Q: The target is a CbrC family protein from the Streptomyces violaceusniger group, possibly a single domain of it: MSASLPLSRYHPDSLARWSIRAATETCACCKCNTGWIYTATFYTAYEVNGRFCPWCIADGSAAERFAGEFTDSYGLDGVSEDVLHEVTRCTLGFDAWQDPHWFVHCKDAAAFIGEVGSTELAAHAEALDQLRTDMRLDGWHHGSQLEHFLTHLGGGATAMLFRCTVCGAHLAYADAS

The starting minibinder is: MREIFKPVTVQPKEGDEELTLSFPPGATAEAVRHPITGRLQPIVYSADGKSRANVLRSMFEELLER

Predicted complex (target, then binder):
Amino acid sequence: MSASLPLSRYHPDSLARWSIRAATETCACCKCNTGWIYTATFYTAYEVNGRFCPWCIADGSAAERFAGEFTDSYGLDGVSEDVLHEVTRCTLGFDAWQDPHWFVHCKDAAAFIGEVGSTELAAHAEALDQLRTDMRLDGWHHGSQLEHFLTHLGGGATAMLFRCTVCGAHLAYADAS
Amino acid sequence: MREIFKPVTVQPKEGDEELTLSFPPGATAEAVRHPITGRLQPIVYSADGKSRANVLRSMFEELLER
């Protein structure tokens, strides 16, 4: 296998092992042994037997053939239909405890950077401030307990870090089992 | 808990269970607020109560429509 992994605007560090592994099994879509298999979630109304290679995800054929999506379209308001299609059907998802979802910023989807803990998140003060605000709106009303949570990410709860594809601002949401 | 009217299949992340889970109409679903993150998490349960899976929030309302 000499092929480069597909380029992805919304998941640019696909080699970071967030949702693929080297494999000898065949892709359920193209029926080829491409050397790599997607390991995160897929959702459809139909039965699916087997997993897909990154190339069949990137070109949209797996989602089309199996009538499904890899990530949630919830929260993707305000982007074009082409962006929505690219994120939900042509972009590798990522491992998460809750269902994965994407950020919108500057009228485009953001890029998934990775799962991070409190140390790395602290280097992105804007993302940390945004996460704090969002968690307060989602029901966290205890300031000191929220700050303790935010400074201890990296164990049973983590942050999913994104970067705006237009302006470069970082965004995050918390994920926990 | 509300009955779903459209089917859903979830291929789970590798490492939990390797099996694809399918939920035909007659399964039930609910949206539960996660106690730590505060986000609504839709969950579907098999009719016999032995299986469950998280589903996408965008799919939840559609599953409940006739």
């Amino acid at each position: 296998m000499s092929a480069s992994l597909p380029l992805s605007r919304y998941h640019p560090d696909s080699l970071a092992r967030w949702s693929i592994r080297a494999a000898t099994e065949t892709c359920a879509c193209c029926k080829c042994n491409t050397g790599w298999i997607y390991t995160a979630t897929f959702y459809t109304a139909y039965e699916v037997n087997g997993r897909f290679c990154p190339w069949c995800i990137a070109d949209g054929s797996a989602a089309e053939r199996f009538a499904g999506e890899f990530t949630d379209s919830y929260g993707l308001d305000g982007v074009s239909e082409d962006v929505l299609h690219e994120v939900t059907r042509c972009t590798l998802g990522f491992d998460a405890w809750q269902d994965p979802h994407w950020f919108v910023h500057c009228k485009d989807a953001a890029a998934f950077i990775g799962e991070v803990g409190s140390t790395e998140l602290a280097a992105h003060a804007e993302a940390l401030d945004q996460l704090r605000t969002d968690m307060r709106l989602d029901g966290w009303h205890h300031g000191s307990q929220l700050e303790h949570f935010l400074t201890h990410l990296g164990g049973g709860a983590t942050a999913m870090l994104f970067r705006c594809t237009v302006c470069g601002a970082h965004l995050a949401y918390a994920d926990a089992s | 808990m509300r009955e779903i009217f459209k089917p859903v299949t979830v291929q789970p992340k590798e490492g939990d269970e390797e099996l694809t889970l399918s939920f035909p109409p007659g399964a039930t679903a609910e949206a539960v607020r996660h106690p730590i993150t505060g986000r609504l998490q839709p969950i579907v349960y098999s009719a016999d109560g032995k299986s469950r899976a998280n589903v996408l929030r965008s799919m939840f309302e559609e599953l409940l429509e006739r």

A: All structures and binding effects here are computed rather than measured, so they may be mistaken.

Q: What does T9Y, in the binder's second strand, do?

A: Predicted affinity decreases sharply. T9 pairs its backbone with the target's T44, rests against T44 and Y46, and hydrogen-bonds to the Y46 backbone. Tyrosine keeps the pairing and reaches A45 and E47, but drops the bond to Y46. Farther off, the binder's H34 and T37 each lose a hydrogen bond while its R39 and Q41 gain polar contacts, suggesting that the bulky ring shifts the fit.

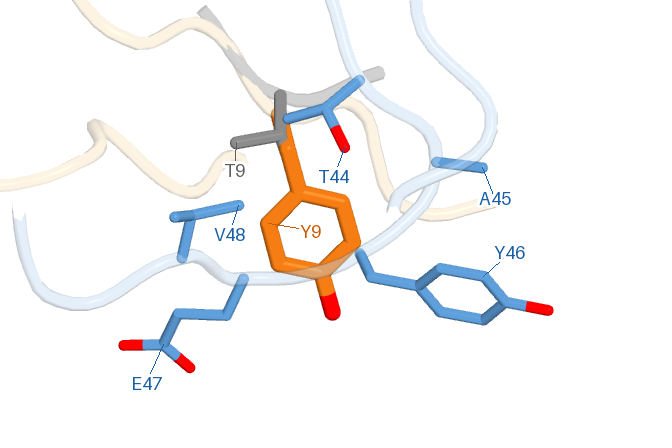
T9Y near the target's T44, A45, Y46 and E47, with the old side chain gray, the new one orange and target residues blue. Here and below, any dashes link polar atoms that lie close in one sampled model; a bond that most other predictions lack is treated as absent in the text.

Q: And S58Q, in the binder's helix?

A: It is expected to be a far weaker binder. S58 hydrogen-bonds to the target's D72 and S73, gripping D72 through both backbone and side chain. Glutamine may be too long for that, though the variant has no reliable placement to check.

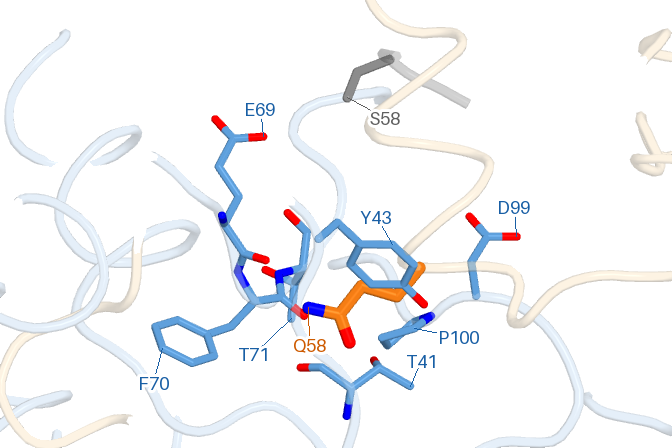
S58Q overlaid on the template's pose, with the target's Y43, E69, F70 and T71.

Q: What about L56V, in the loop before that helix?

A: Predicted affinity falls steeply. L56 nestles against the target's Y43, T71 and D72. The variant cannot be docked with confidence, but a shorter side chain plausibly leaves this spot underfilled.

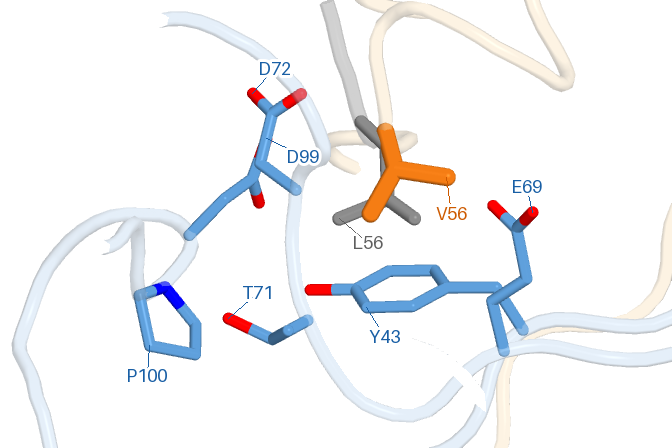
L56V with the target's Y43, T71 and D72.

Q: How does S58D fare?

A: It is predicted to bind much more weakly. Aspartate keeps the backbone bond to the target's D72 and still bonds to S73, but loses serine's side-chain bond to D72. It also brings a negative charge close to E69 and D72, which probably repel it.

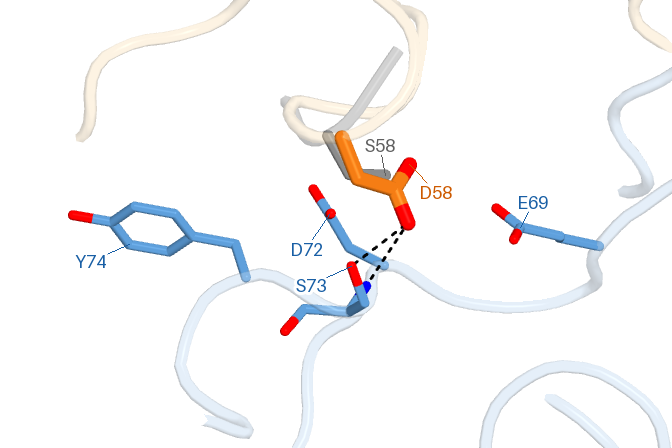
S58D beside the target's E69, D72 and S73.

Q: What happens with V10F/S58N?

A: The pair brings a large decrease in predicted affinity, and no dependable pose. In the template, V10 lies against the target's Y43 and S58 bonds to D72. Either larger side chain could be responsible, although all three replacements for S58 fit a preference for something small there.

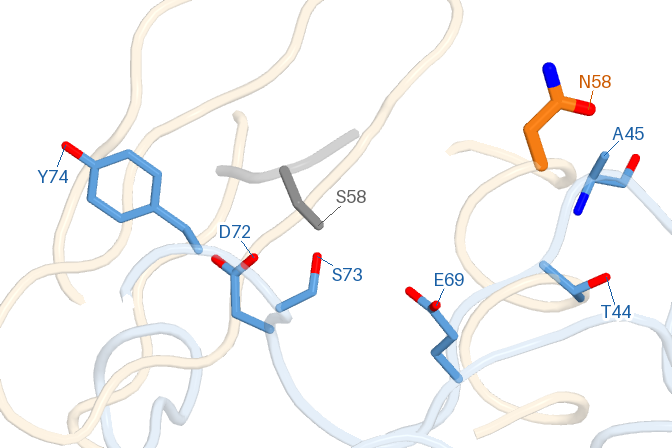
S58N overlaid on the template's pose, near the target's E69, D72, S73 and Y74.

Q: And K13R/T20E, on neighboring binder strands?

A: Predicted affinity increases, and this becomes the template. K13 sits against the target's A40, whereas arginine lies on W97. T20 only grazes the target's V48, whereas the longer glutamate hydrogen-bonds to the backbone of V48 and N49, despite the like charge of E47 nearby. The binder's Q11 also trades contact with R51 for V48. Either mutation, or both, could supply the gain.

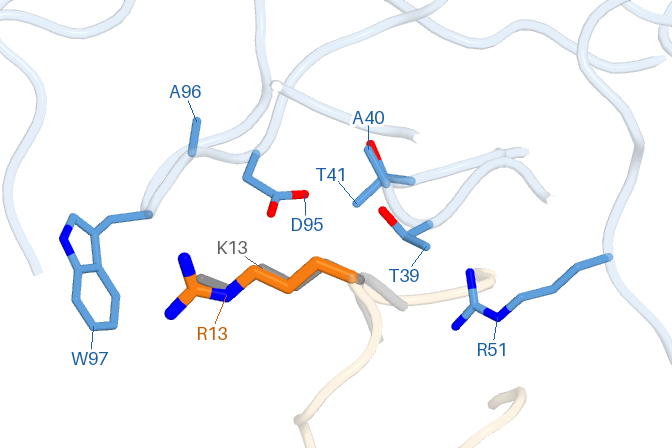
K13R with the target's T39, A40, D95 and W97.

Q: What does P7K/E20D do to that template?

A: A much weaker binder is expected. P7, in a loop, only brushes the target's A45, while E20 reaches the backbone of V48 and N49. Aspartate may fall short of those bonds, or losing proline may loosen the loop. With the binding mode uncertain, the two cannot be separated.

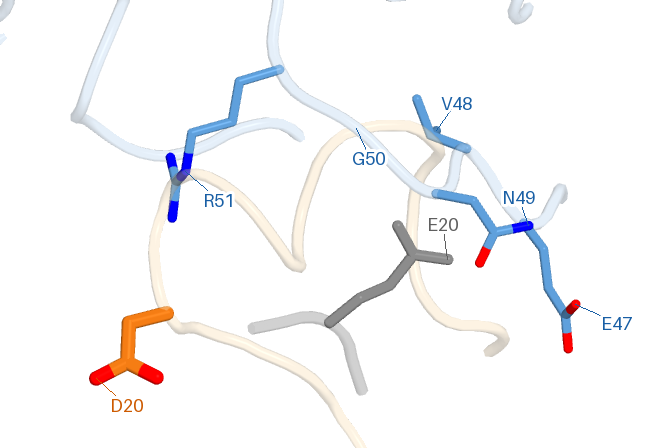
E20D overlaid on the template's pose, near the target's E47, V48 and N49.

Q: What about V8S?

A: Predicted affinity drops heavily, and no convincing complex emerges. V8 has only slight contact with the target's T44 and A45, so contacts do not explain this. Valine favors strands and may help hold this one in shape.

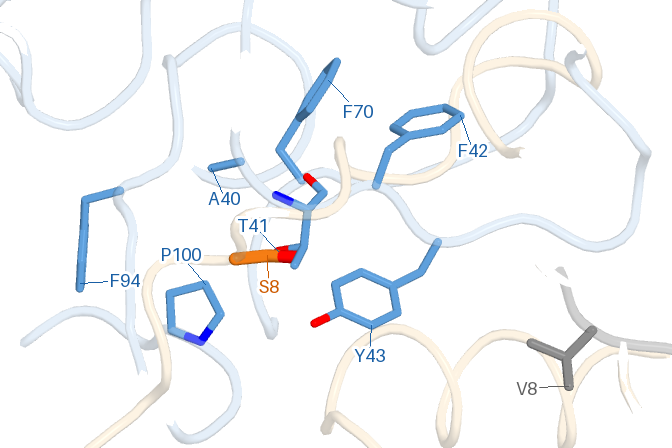
V8S overlaid on the template's pose, with the target's T41, F42 and Y43.

Q: And V10P/P12Y, along the same strand?

A: This variant is predicted to bind far more weakly, with no trustworthy pose. V10 contacts the target's Y43, and the P12 backbone bonds to R51. Proline lacks a backbone NH and could distort the strand between T9 and Q11, which both pair with the target, but the tyrosine may also contribute.

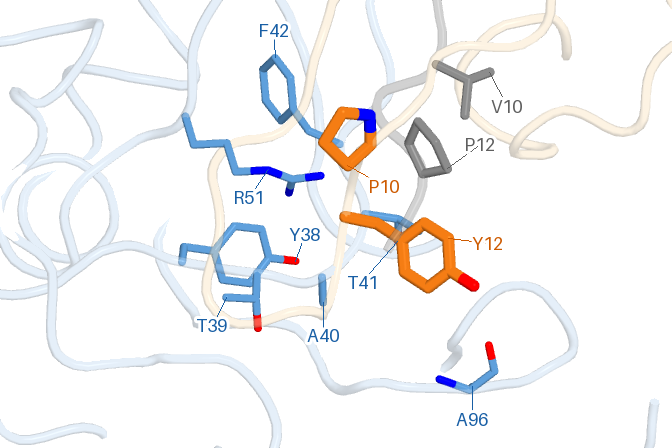
V10P/P12Y overlaid on the template's pose, near the target's T41, F42 and R51.

Q: How does T37W, in a binder loop, turn out?

A: There is a large decrease in predicted affinity. T37 hydrogen-bonds to the target's Q98 and fits against A174, D175 and A176. Tryptophan keeps A174 and reaches M135 and F149, but gives up the rest, and the binder's neighboring I36 loses F149 and A176. The big ring seems to displace a loop that already fits.

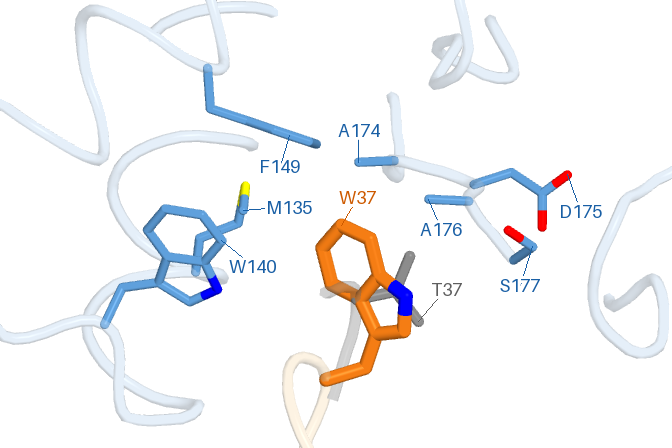
T37W among the target's M135, F149, A174 and A176.

Q: What about P42Y, in the binder's fifth strand?

A: It is predicted to bind more tightly and is carried forward. Neither proline nor tyrosine touches the target consistently, so the effect looks indirect, perhaps through a more regular strand. Elsewhere, the binder's R33 gains a salt bridge to the target's D138, and its R39 gains contact with Q98 and a hydrogen bond to H101. I36 loses contact with the target's F149, and S58 its bond to S73.

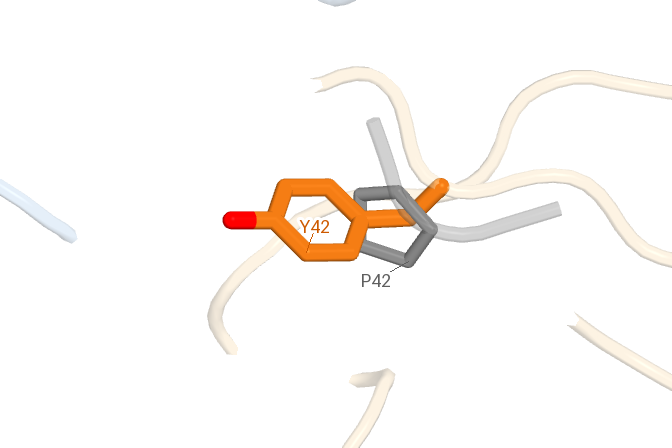
P42Y, with no target residue close enough to be drawn.

Q: And P12M?

A: Predicted affinity increases, making this the template. Methionine keeps the same backbone bond to the target's R51, and the changes fall around it. The binder's Q11 regains R51, R13 leaves W97 and bonds to T39, and E18 meets R21 as E14 loses its salt bridge there. Removing proline may let the strand settle differently.

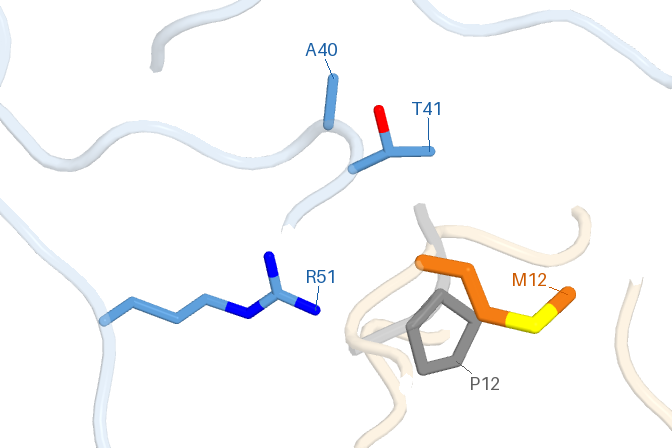
P12M near the target's A40, T41 and R51.

Q: What does E14R do?

A: Predicted affinity is essentially unchanged, so the template stays. Neither side chain makes a lasting contact with the target in this setting, which probably explains why reversing the charge matters so little.

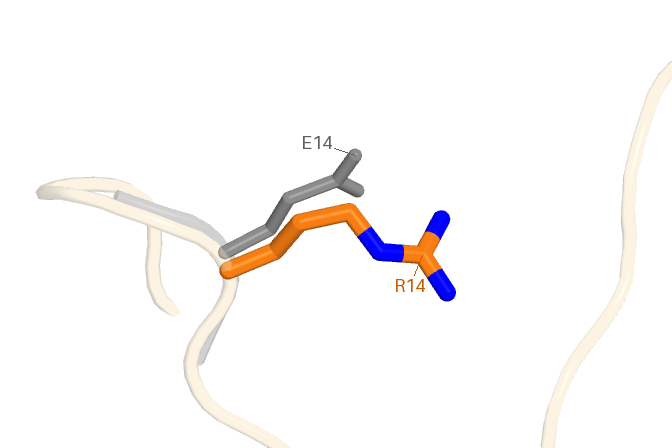
E14R, with no target residue near enough to show.

Q: What about Q41E/N54P?

A: The pair is expected to bind about as tightly as the template and is not kept. Glutamine and glutamate alike only skim the target's Q98. N54 lightly touches Y43, W97, Q98 and D99, and proline retains the first two. Such marginal contacts apparently leave little to lose.

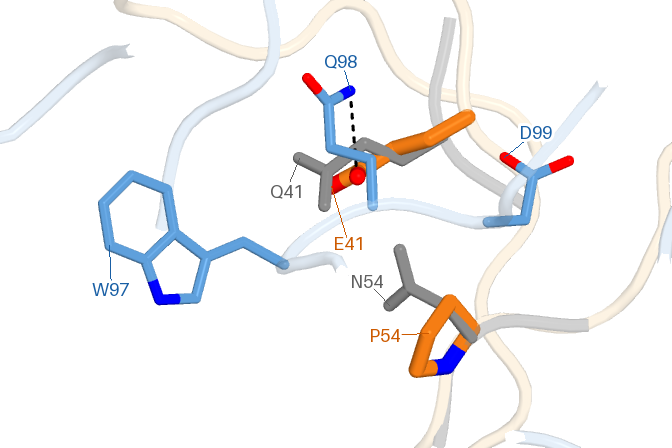
Q41E/N54P beside the target's W97, Q98 and D99.

Q: How does L56F fare?

A: It is predicted to bind much more weakly. Phenylalanine keeps leucine's contacts with the target's Y43, T71 and D72, and adds F70, D99 and P100. Nearby binder residues gain contact with Y43, yet T9, R13 and E18 lose contact with the target's Y46, D95 and R21, respectively. Taken with the valine result, this suggests a site sized for leucine, where extra bulk shifts the binder.

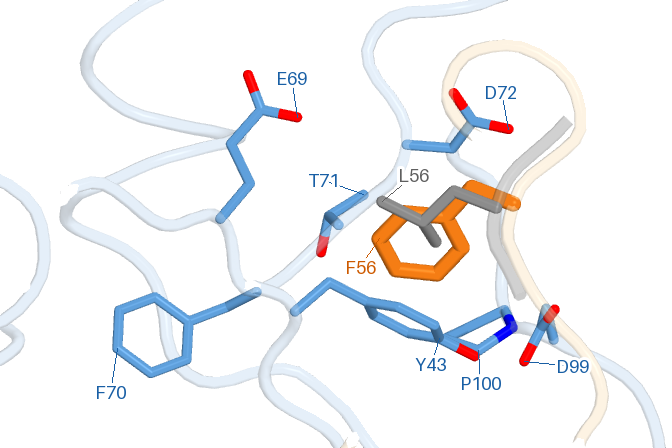
L56F among the target's Y43, F70, T71, D72, D99 and P100.

Q: And T9V?

A: Predicted affinity barely moves, and threonine stays. Valine preserves the pairing with the target's T44 and the contact with Y46, and adds E47, while the binder's S22 gains a bond to E47. Like tyrosine, it loses the hydrogen bond to Y46, so tyrosine's size is the likelier cause of that earlier drop.

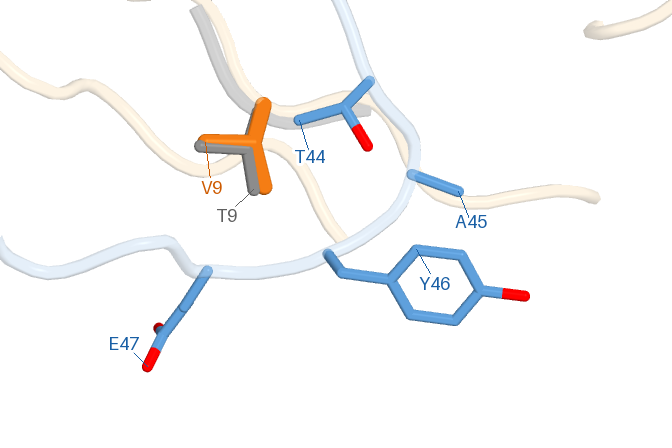
T9V with the target's T44, Y46 and E47.

Q: What happens with E18Y, in the binder's third strand?

A: It is expected to be about as strong a binder, and is not adopted. E18 forms salt bridges with the target's R21 and R51 but sits near the negative E25. Tyrosine still lies against R21, T39 and R51, shedding both the attraction and the repulsion. That trade may roughly balance, even with the binder's Q11 and R13 each losing a contact.

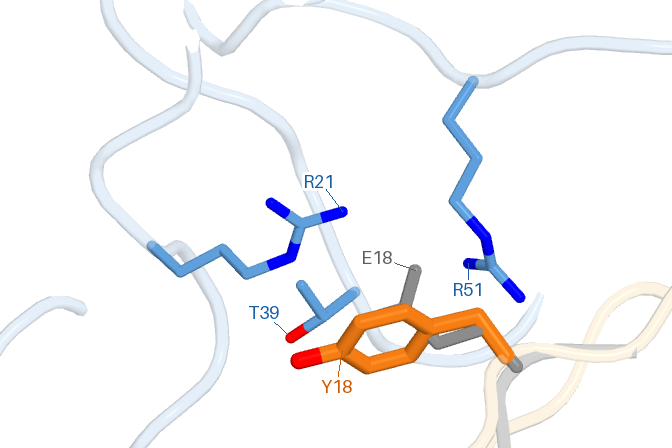
E18Y against the target's R21, T39 and R51.

Q: What about V10Y/R39M?

A: Predicted affinity decreases greatly. Tyrosine keeps valine's contact with the target's Y43 and adds T41. Methionine touches H101 and Y173, but lacks arginine's hydrogen bond to H101 and its contact with Q98. The binder's R13, E20 and I36 also lose contacts. Crowding at position 10 or the missing polar group at 39 could each explain it.

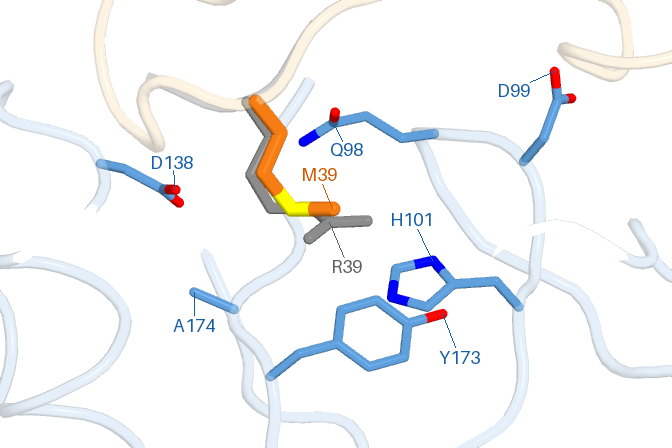
R39M near the target's Q98, H101 and Y173.

Q: Which design comes out best overall?

A: The template carrying P12M/K13R/T20E/P42Y, which has a confidently modelled interface and is predicted to bind far more tightly than the start: MREIFKPVTVQMREGDEELELSFPPGATAEAVRHPITGRLQYIVYSADGKSRANVLRSMFEELLER

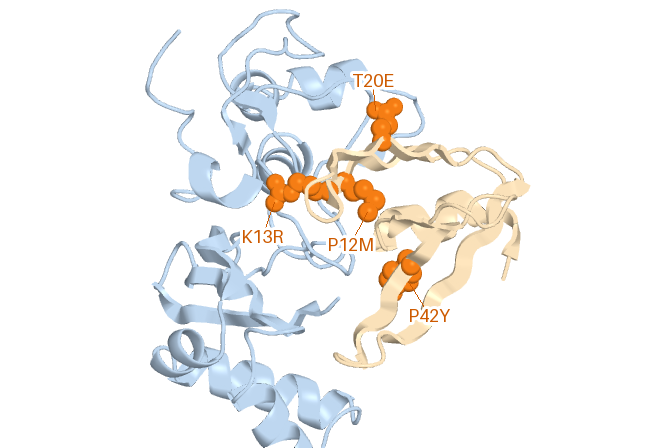
The final complex, with the target pale blue, the binder pale orange and side chains that differ from the start as orange spheres.

Q: So what does this target want from a binder?

A: The predictions favor a binder strand whose positions 9 and 11 pair with the target's T44 and F42, with compact, branched side chains at 8 and 9. Valine at 10, against Y43, is the safest choice, though it is only ever changed in pairs. Binder R13 reaches the target's T39 and D95, and E20 the backbone of V48 and N49, a gain credited to them jointly. Methionine at 12 and tyrosine at 42 are each favored over proline, apparently indirectly.

The binder's H34, I36 and T37 cover the target's patch around Q98 and A176, where threonine is preferred to tryptophan, and R39 bonds to H101. Near the target's D72, the predictions favor leucine at 56 and serine at 58, with R57 against Y74 and M59 against Y43. Binder positions 14, 18, 41 and 54 tolerate the changes tried. They argue against large rings at 9, 37 and 56, a shorter side chain at 56, serine at 8, and a longer or acidic residue at 58.